The target is 14-3-3 protein zeta/delta.

Target sequence: MDKSQHVQRAKLAEQAERYDDMADSMKKVTELGEELSDEERNLLSVAYKNVVGARRSAWRVVSSIEQKTEGTDKKQMAQEYREKIEAELKAICNDVLHLLDKFLIRSTSPAESQVFYLKMKGDYYRYLAEVATGDEKTNIIQKSQEGYQAAFDISKDNMQPTHPIRLGLALNFSVFYYEILNSPEQACDLAKKAFDDAISELDQLTEDSYKDSTLIMQLLRDNLTLWTSDNQADGDETEEGRQN

Starting binder: SEEELIKKRRKKRKKIVLKKAEELFPKYPEVKDWFIILGNELAEMNISDEKFERIFKKIIEIKGLTIEEIEANQ

Backbone model:
């Protein structure tokens, strides 16, 4: 089956909302070893975002039930189900990280592609960090931060502040600071800097990109409002920041 | 003082933002609220009046396009 047939199957799977099939198809496209087009890059990203998103959502639900459950047998059942979801989540993240390391992250690629895939590396290590415990968690967090930081440095030198990929990176990197590093001041500083830099060049936006850029700017502002509001009254709440 | 002049300039710009928000977006509170957020963040910037007006005109344009899209989907 050639590349175009895998891409067509991925598009059918997307329309059918069969995201596991969509990811399998785009994994096969990626493993052919050629650089992905913008369309193929988007299909790969959408596929795995949905596949891992289902497991992240399920993990949060079952983990909450496990913590609130009394009684040895019911609590053990919730624990075993959470562990099953964790195993799936880790396998998905490791598949993505393998594709990124082996096929997608290349120093010879355009800057936009390098930023996109390094952000993606940051994202999928962040998802591993959400469920990691013990000594392994420190190493996973470091790898997430390295991915985000590398993407961030390239984006500042090569992309306008209003570019949706640069803004989306800033959004997710700020969420990493807030939720993973528990560093709300650094999260807010990063998000506010990205927002303000985009505002200062907003007159450069074209009709083709303004929707994407302003949507992400709104998400940055929503997080800033959430993270600095009086609604942070107690530390028992787990609120997921907006991300791309 | 320079700080007082900057504060006065920001206050004047925020009044302009609010006046335009009420004039242009009275029927769309979410669009109006976001317009005010953008305009107020711009007003806080230490930029020339010419640059403020250019970017503010762009914000008005963007939110006008948002209204057109909402109305087209009704």
């Amino acid at each position: 089956m050639d590349k175009s047939q895998h891409v067509q199957r991925a598009k059918l799977a997307e329309q059918a909302e069969r995201y596991d099939d969509m990811a399998d198809s785009m994994k096969k496209v990626t493993e052919l070893g050629e650089e992905l087009s913008d369309e193929e890059r988007n299909l790969l990203s959408v596929a795995y975002k949905n596949v891992v998103g289902a497991r992240r959502s399920a993990w949060r639900v079952v983990s909450s039930i496990e913590q609130k459950t009394e009684g040895t047998d019911k609590k053990q059942m919730a624990q075993e189900y959470r562990e099953k979801i964790e195993a799936e989540l880790k396998a998905i993240c490791n598949d993505v990280l393998h594709l990124l390391d082996k096929f997608l992250i290349r120093s010879t690629s355009p800057a936009e592609s390098q930023v996109f895939y390094l952000k993606m590396k940051g994202d999928y290590y962040r998802y591993l960090a959400e469920v990691a415990t013990g000594d392994e968690k420190t190493n996973i967090i470091q790898k997430s931060q390295e991915g985000y930081q590398a993407a961030f440095d390239i984006s500042k030198d090569n992309m306008q502040p209003t570019h949706p990929i640069r803004l989306g990176l800033a959004l997710n990197f700020s969420v990493f600071y807030y939720e993973i590093l528990n560093s709300p001041e650094q999260a807010c500083d990063l998000a506010k800097k990205a927002f303000d830099d985009a505002i200062s060049e907003l007159d450069q936006l074209t009709e083709d990109s303004y929707k994407d850029s302003t949507l992400i700017m709104q998400l940055l502002r929503d997080n800033l409002t959430l993270w600095t509001s009086d609604n942070q009254a107690d530390g028992d709440e787990t609120e997921e920041g907006r991300q791309n | 003082s320079e700080e007082e002049l900057i504060k006065k300039r920001r206050k004047k710009r925020k009044k302009i933002v609010l006046k335009k928000a009420e004039e242009l977006f009275p029927k769309y509170p979410e669009v109006k609220d976001w317009f005010i957020i953008l305009g107020n963040e711009l007003a806080e910037m230490n930029i020339s009046d010419e640059k403020f007006e250019r970017i503010f005109k762009k914000i008005i344009e963007i939110k006008g396009l948002t209204i057109e899209e909402i109305e087209a989907n009704q």

All structures and outcomes here are computed predictions, and none has been tested by experiment.

## Step 1: E41F/E69D

Problem: Is the starting binder improved by E41F/E69D?

Solution: It appears not; predicted binding worsens sharply. Binder E41, on helix 2, forms salt bridges with target K192 and R221 and rests against F195, although it lies near the like-charged D196. Binder E69, on helix 3, pairs with target K211. The variant has no reliable bound pose. A bulky ring may fit poorly at 41, but the two edits cannot be separated here. The starting binder remains the parent, the best design so far.

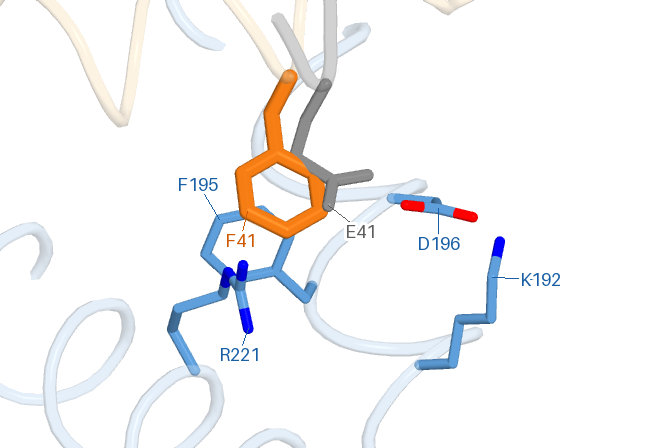
E41F beside target K192, F195, D196 and R221, with the old side chain gray, the new one orange and target residues blue. Each close-up shows one of several predicted models, with close polar atoms joined by dashes; the text goes by what most predictions agree on, which may be fewer bonds.

## Step 2: K51M/K58E

Problem: How would K51M/K58E change the interaction with the target?

Solution: It would greatly weaken it, by prediction. Both lysines are on binder helix 3. K51 only grazes target S200, while K58 lies against target D203 and L205 and hydrogen bonds to the L205 backbone. Glutamate cannot donate that bond and brings negative charge toward D203, which may help explain why no convincing complex emerges. Neither edit is kept.

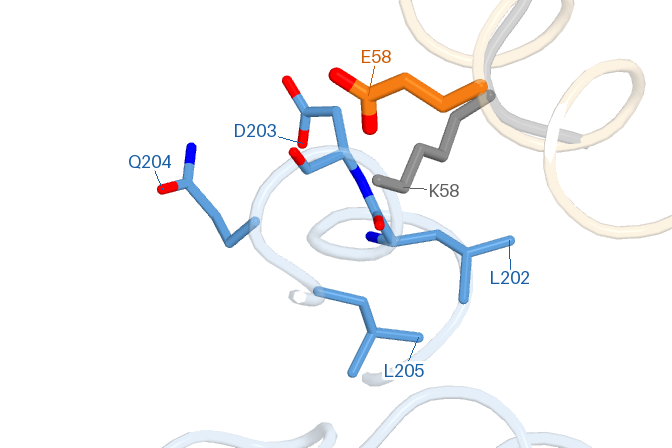
K58E laid onto the parent's pose, near target L202, D203, Q204 and L205.

## Step 3: E41Q/I62T

Problem: What is E41Q/I62T likely to do to binding?

Solution: Likely diminish it. Binder Q41 still touches target F195 and hydrogen bonds to D196, exchanging both salt bridges for relief from repulsion. On binder helix 3, I62 contacts target Y210 and T214, whereas the smaller, more polar T62 reaches only Y210. Thinner nonpolar packing is a plausible cost, though either edit could be responsible. The parent stands.

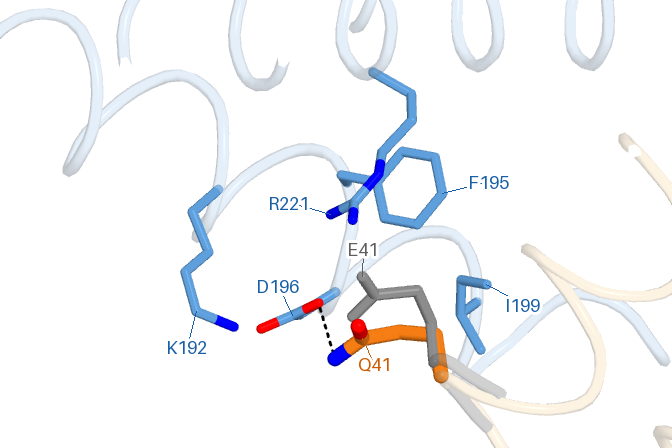
E41Q among target K192, F195, D196, I199 and R221.

## Step 4: E41T/L65K

Problem: Is this binder improved by E41T/L65K?

Solution: It appears so; predicted binding strengthens. Binder T41 gives up the salt bridges but removes the negative charge near target D196, and it packs against both F195 and I199. Binder L38 also gains contact with target I199. On helix 3, K65 keeps leucine's contact with target Y210 and adds a salt bridge to E207, as suits a long chain with a charged tip. Either edit or both may help, and this variant becomes the parent.

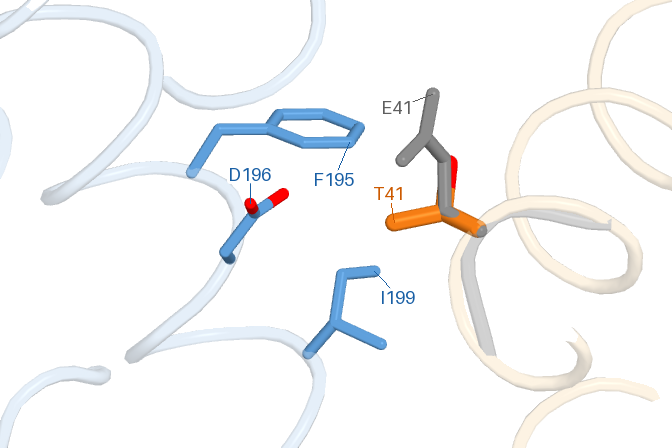
E41T with target F195, D196 and I199, the old binder laid onto the new pose.

## Step 5: L38M

Problem: How would L38M change the interaction with the target?

Solution: It is predicted to strengthen it. Binder L38, on helix 2, touches target F195 and I199, while M38 touches only I199, so the contacts do not explain the gain. Perhaps flexible, unbranched methionine settles more comfortably on this nonpolar patch. L38M is carried forward.

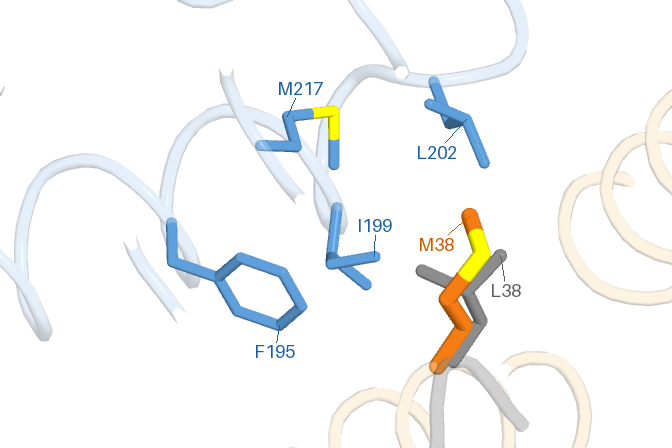
L38M near target F195, I199, L202 and M217.

## Step 6: K51W/E69P

Problem: What is K51W/E69P likely to do to binding?

Solution: Likely diminish it severely. In the parent, binder K51 brushes target S200, and binder E69 hydrogen bonds to target Y210 and pairs with K211. The variant cannot be placed with confidence. Proline removes the charge at 69 and may disrupt helix 3, while tryptophan puts bulk beside a polar surface. Both are discarded.

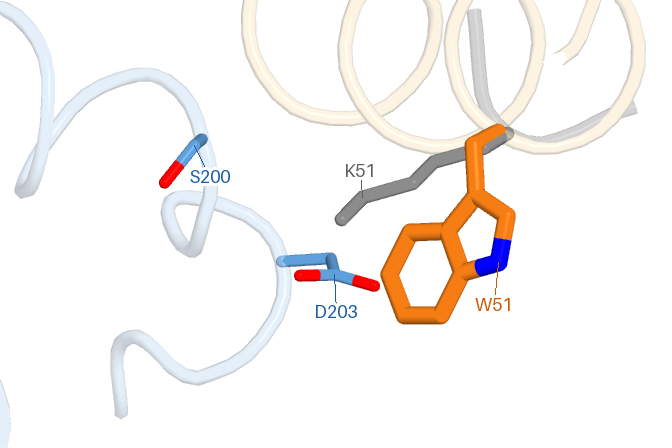
K51W laid onto the parent's pose, beside target S200 and D203.

## Step 7: K12E/M38L

Problem: Is this binder improved by K12E/M38L?

Solution: It appears not; modelled binding worsens. Binder position 12, on helix 1, has no lasting target contact with either side chain. L38 regains target F195 alongside I199, yet touching more residues again fails to mean a better design. Given step 5, the return to leucine is the likelier cause, although the charge reversal may contribute. The parent keeps K12 and M38.

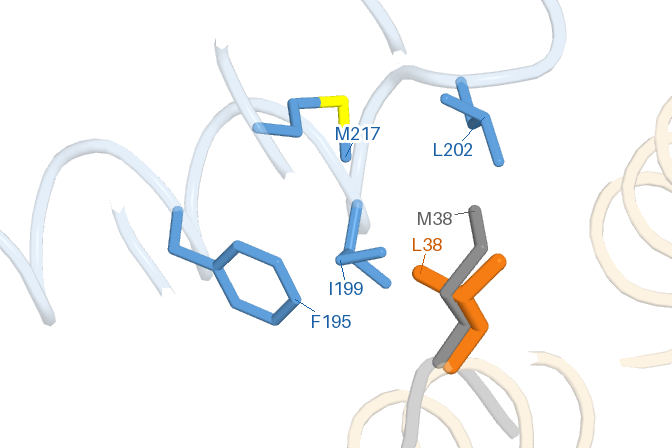
M38L near target F195, I199, L202 and M217.

## Step 8: I37V

Problem: How would I37V change the interaction with the target?

Solution: It likely wouldn't change it. Binder I37, on helix 2, leans on target R221, and V37 does the same. Both are branched and nonpolar, and isoleucine's extra carbon seems dispensable. With no predicted gain, I37 stays.

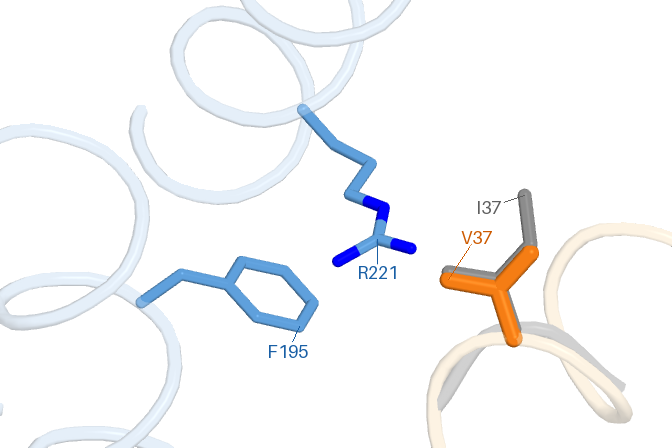
I37V beside target F195 and R221.

## Step 9: K58R/I62P

Problem: What is K58R/I62P likely to do to binding?

Solution: Likely diminish it greatly. Binder K58 lies against target L202 and D203, and binder I62 against target L202 and T214. No trustworthy pose remains after the edits. Arginine preserves the charge, whereas proline removes a backbone hydrogen bond within helix 3. That makes I62P the stronger suspect, without clearing K58R. The parent is unchanged.

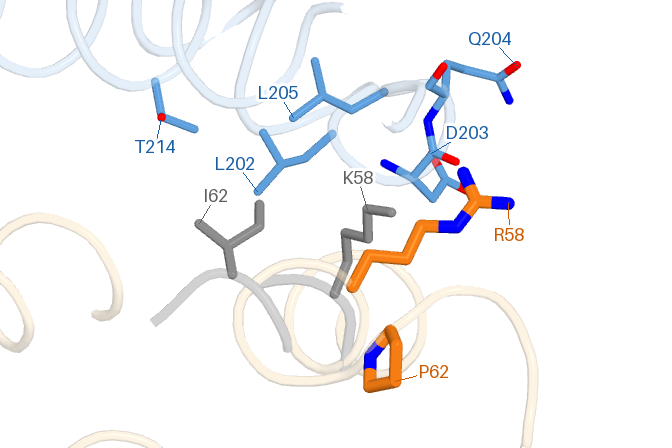
K58R/I62P laid onto the parent's pose, with target L202, D203, Q204, L205 and T214.

## Step 10: L42W

Problem: Is this binder improved by L42W?

Solution: It appears not; predicted binding falls steeply. Binder L42, on helix 2, sits against target I199, and with W42 the model finds no dependable complex. Tryptophan is also largely nonpolar, so the likely trouble is size: its double ring may not fit against the target helix. L42 stays.

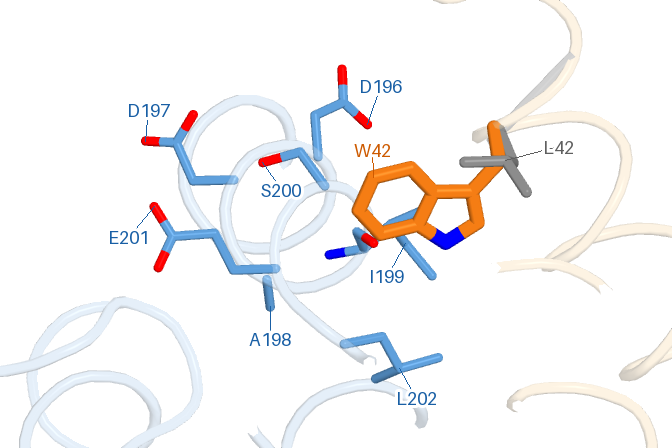
L42W laid onto the parent's pose, along target residues D196 to L202.

## Step 11: K58E

Problem: How would K58E change the interaction with the target?

Solution: It is expected to weaken it drastically. Binder K58 rests on target L202 and D203, and E58 leaves no credible pose. This isolates one edit from step 2 and shows that it is enough to spoil the current parent's modelled interface. Repulsion from target D203 is a reasonable explanation. K58 is retained.

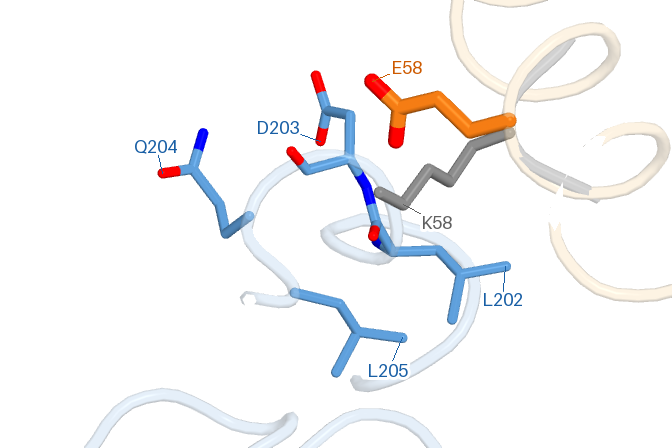
K58E laid onto the parent's pose, near target L202, D203, Q204 and L205.

## Step 12: L42M

Problem: What is L42M likely to do to binding?

Solution: Likely diminish it. Binder M42 only skims target I199, where leucine packs against it. Binder K58 gains contact with target L205 and a hydrogen bond to its backbone, but the design still fares worse. The contacts leave the cause uncertain; as with tryptophan, a longer side chain may be awkward here. The edit is dropped.

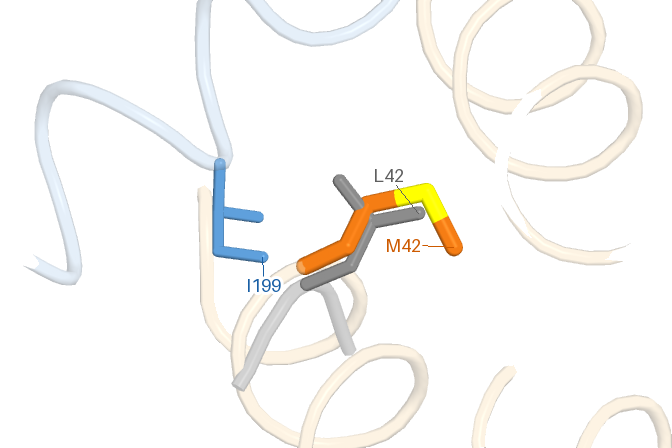
L42M beside target I199.

## Step 13: T41F/M45G

Problem: Is this binder improved by T41F/M45G?

Solution: It appears not; computed binding is far worse. Binder T41 fits against target F195, D196 and I199, and M45, in the loop after helix 2, covers target D196, I199 and S200. The variant yields no reliable pose. Phenylalanine may crowd 41, echoing step 1, while glycine strips away the loop's packing side chain. The parent keeps T41 and M45.

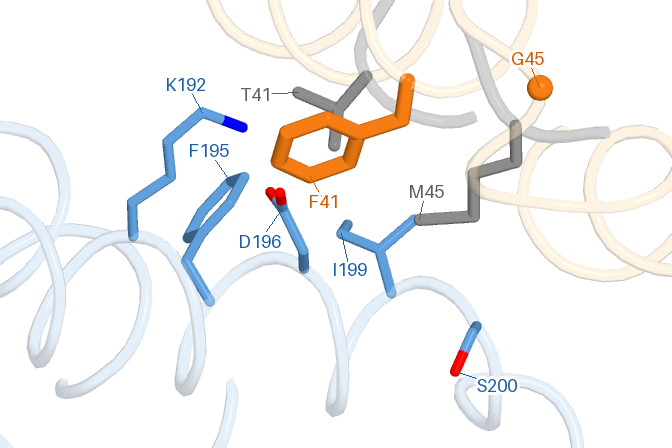
T41F/M45G laid onto the parent's pose, with target K192, F195, D196, I199 and S200.

## Step 14: M45G/I55L

Problem: How would M45G/I55L change the interaction with the target?

Solution: It would weaken it substantially, according to the prediction. Binder G45 loses all of methionine's steady contacts. On helix 3, L55 keeps isoleucine's contacts with target S200 and D203 and adds L202, but binder R54 stops packing against D203. The bare loop seems the likeliest cause, although M45G is never tried alone. Neither edit is adopted.

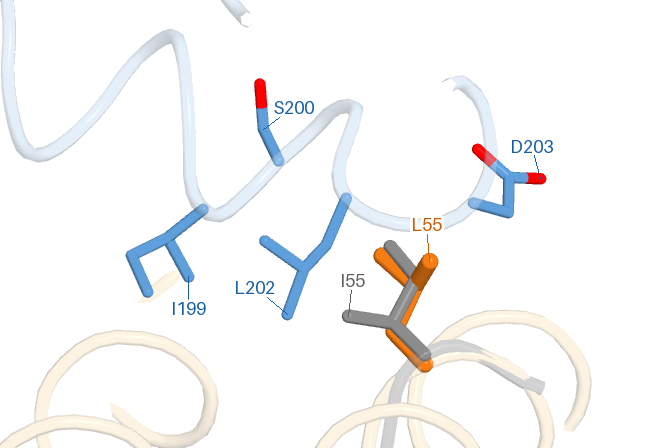
I55L among target I199, S200, L202 and D203.

## Step 15: E69D

Problem: What is E69D likely to do to binding?

Solution: Likely nothing. The shorter binder D69 loses the hydrogen bond to target Y210 but keeps the salt bridge to K211, so that hydrogen bond seems to matter little. This also points toward E41F as the trouble in step 1, although the parent has since changed. E69 stays.

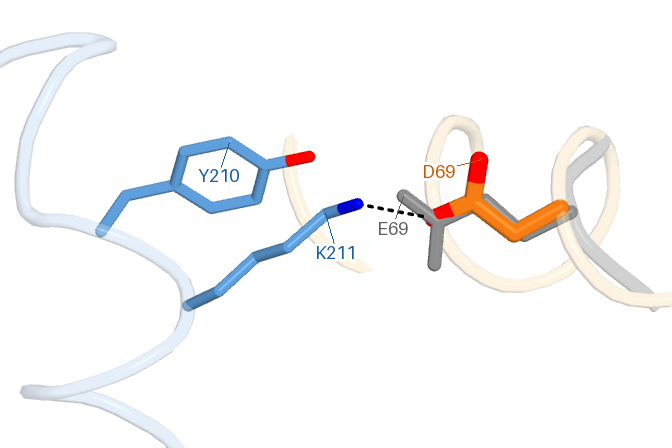
E69D beside target Y210 and K211.

## Step 16: I55Y

Problem: Is this binder improved by I55Y?

Solution: It appears not; predicted binding drops sharply. Binder I55 nestles against target S200 and D203, and Y55 gives no convincing bound arrangement. These target side chains are short, so the helices probably approach too closely for a tyrosine ring. The parent keeps I55.

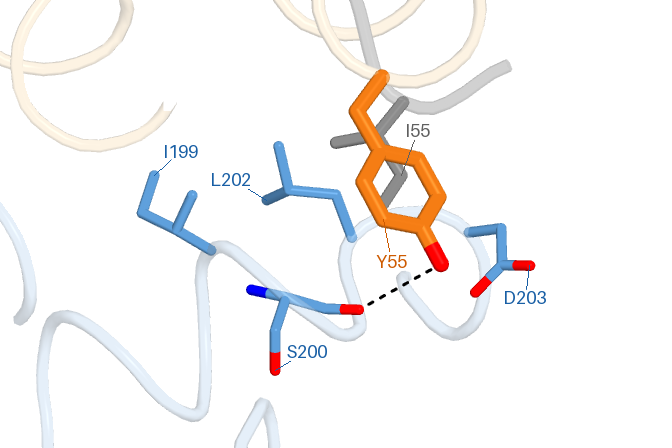
I55Y laid onto the parent's pose, near target I199, S200, L202 and D203.

## Step 17: W34F/L42A

Problem: How would W34F/L42A change the interaction with the target?

Solution: It is predicted to strengthen it. On binder helix 2, W34 contacts target Q218 and R221, while F34 also reaches the nonpolar F195 and M217. A42 only brushes target I199, so firm packing there is apparently not essential. Binder K51 gains a salt bridge to target D203, and K58 gains contact and a backbone hydrogen bond with target L205. The smaller side chains may let the binder seat better, but neither edit can be credited alone. Both enter the parent.

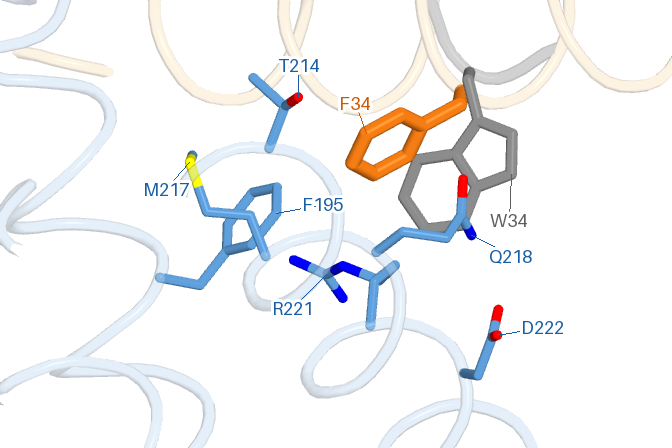
W34F among target F195, T214, M217, Q218, R221 and D222.

## Step 18: R54Y/I62L

Problem: What is R54Y/I62L likely to do to binding?

Solution: Likely diminish it greatly. On binder helix 3, Y54 still touches target D203 but cannot form arginine's salt bridge. L62 keeps target Y210 but trades L202 and T214 for L205. Binder K51 and I55 also lose their respective salt bridge and packing with D203, and K58 loses its hydrogen bond to target L205. Lost charge, altered shape or both may unsettle the helix. The parent stands.

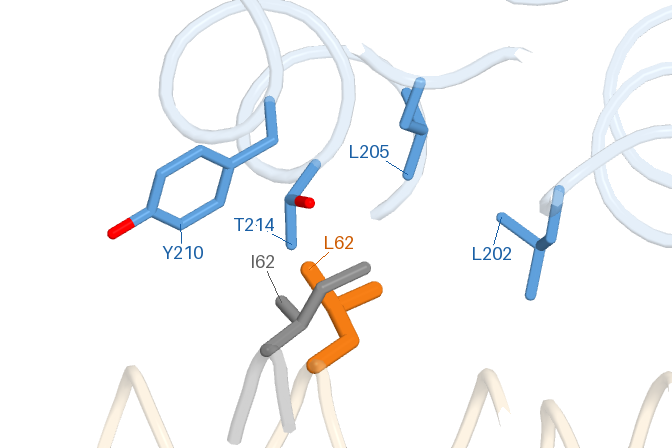
I62L among target L202, L205, Y210 and T214.

## What the predictions favor

The best design comes from step 17 and carries W34F/L38M/E41T/L42A/L65K. Its modelled interface is confident and far better than the starting one.

Final binder: SEEELIKKRRKKRKKIVLKKAEELFPKYPEVKDFFIIMGNTAAEMNISDEKFERIFKKIIEIKGKTIEEIEANQ

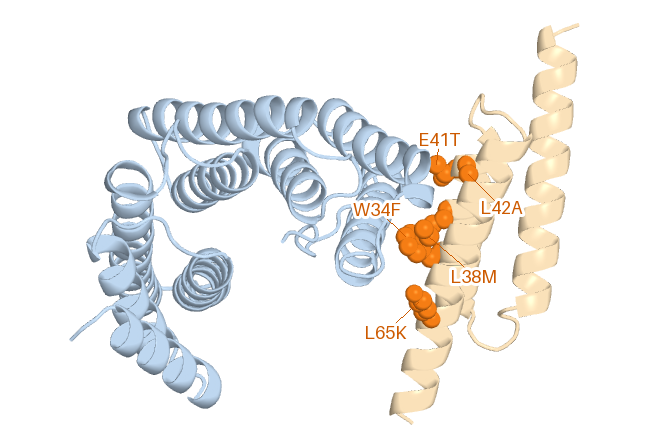
The final complex, with the target pale blue, the binder pale orange and side chains that differ from the start as orange spheres.

On binder helix 2, the predictions favor modestly sized side chains over the target patch around F195, I199 and M217. The best combination has an aromatic F34, isoleucine or valine at 37, a flexible M38, and small residues at 41 and 42, although F34, T41 and A42 each arrive with a partner edit. In the following loop, M45 covers target I199 and S200.

On helix 3, they favor positive charge toward the target's acidic residues: binder K51, R54 and K58 around D203, and K65 at E207. Binder I55, I59 and I62 supply branched nonpolar packing along target S200, L202, Y210 and T214. Either acidic residue at binder 69 can pair with target K211.

The clearest things to avoid are tryptophan or methionine at binder 42, tyrosine at 55 and glutamate at 58. Paired edits also argue, less directly, against phenylalanine at 41, glycine at 45, proline in helix 3, and replacing R54 or I62.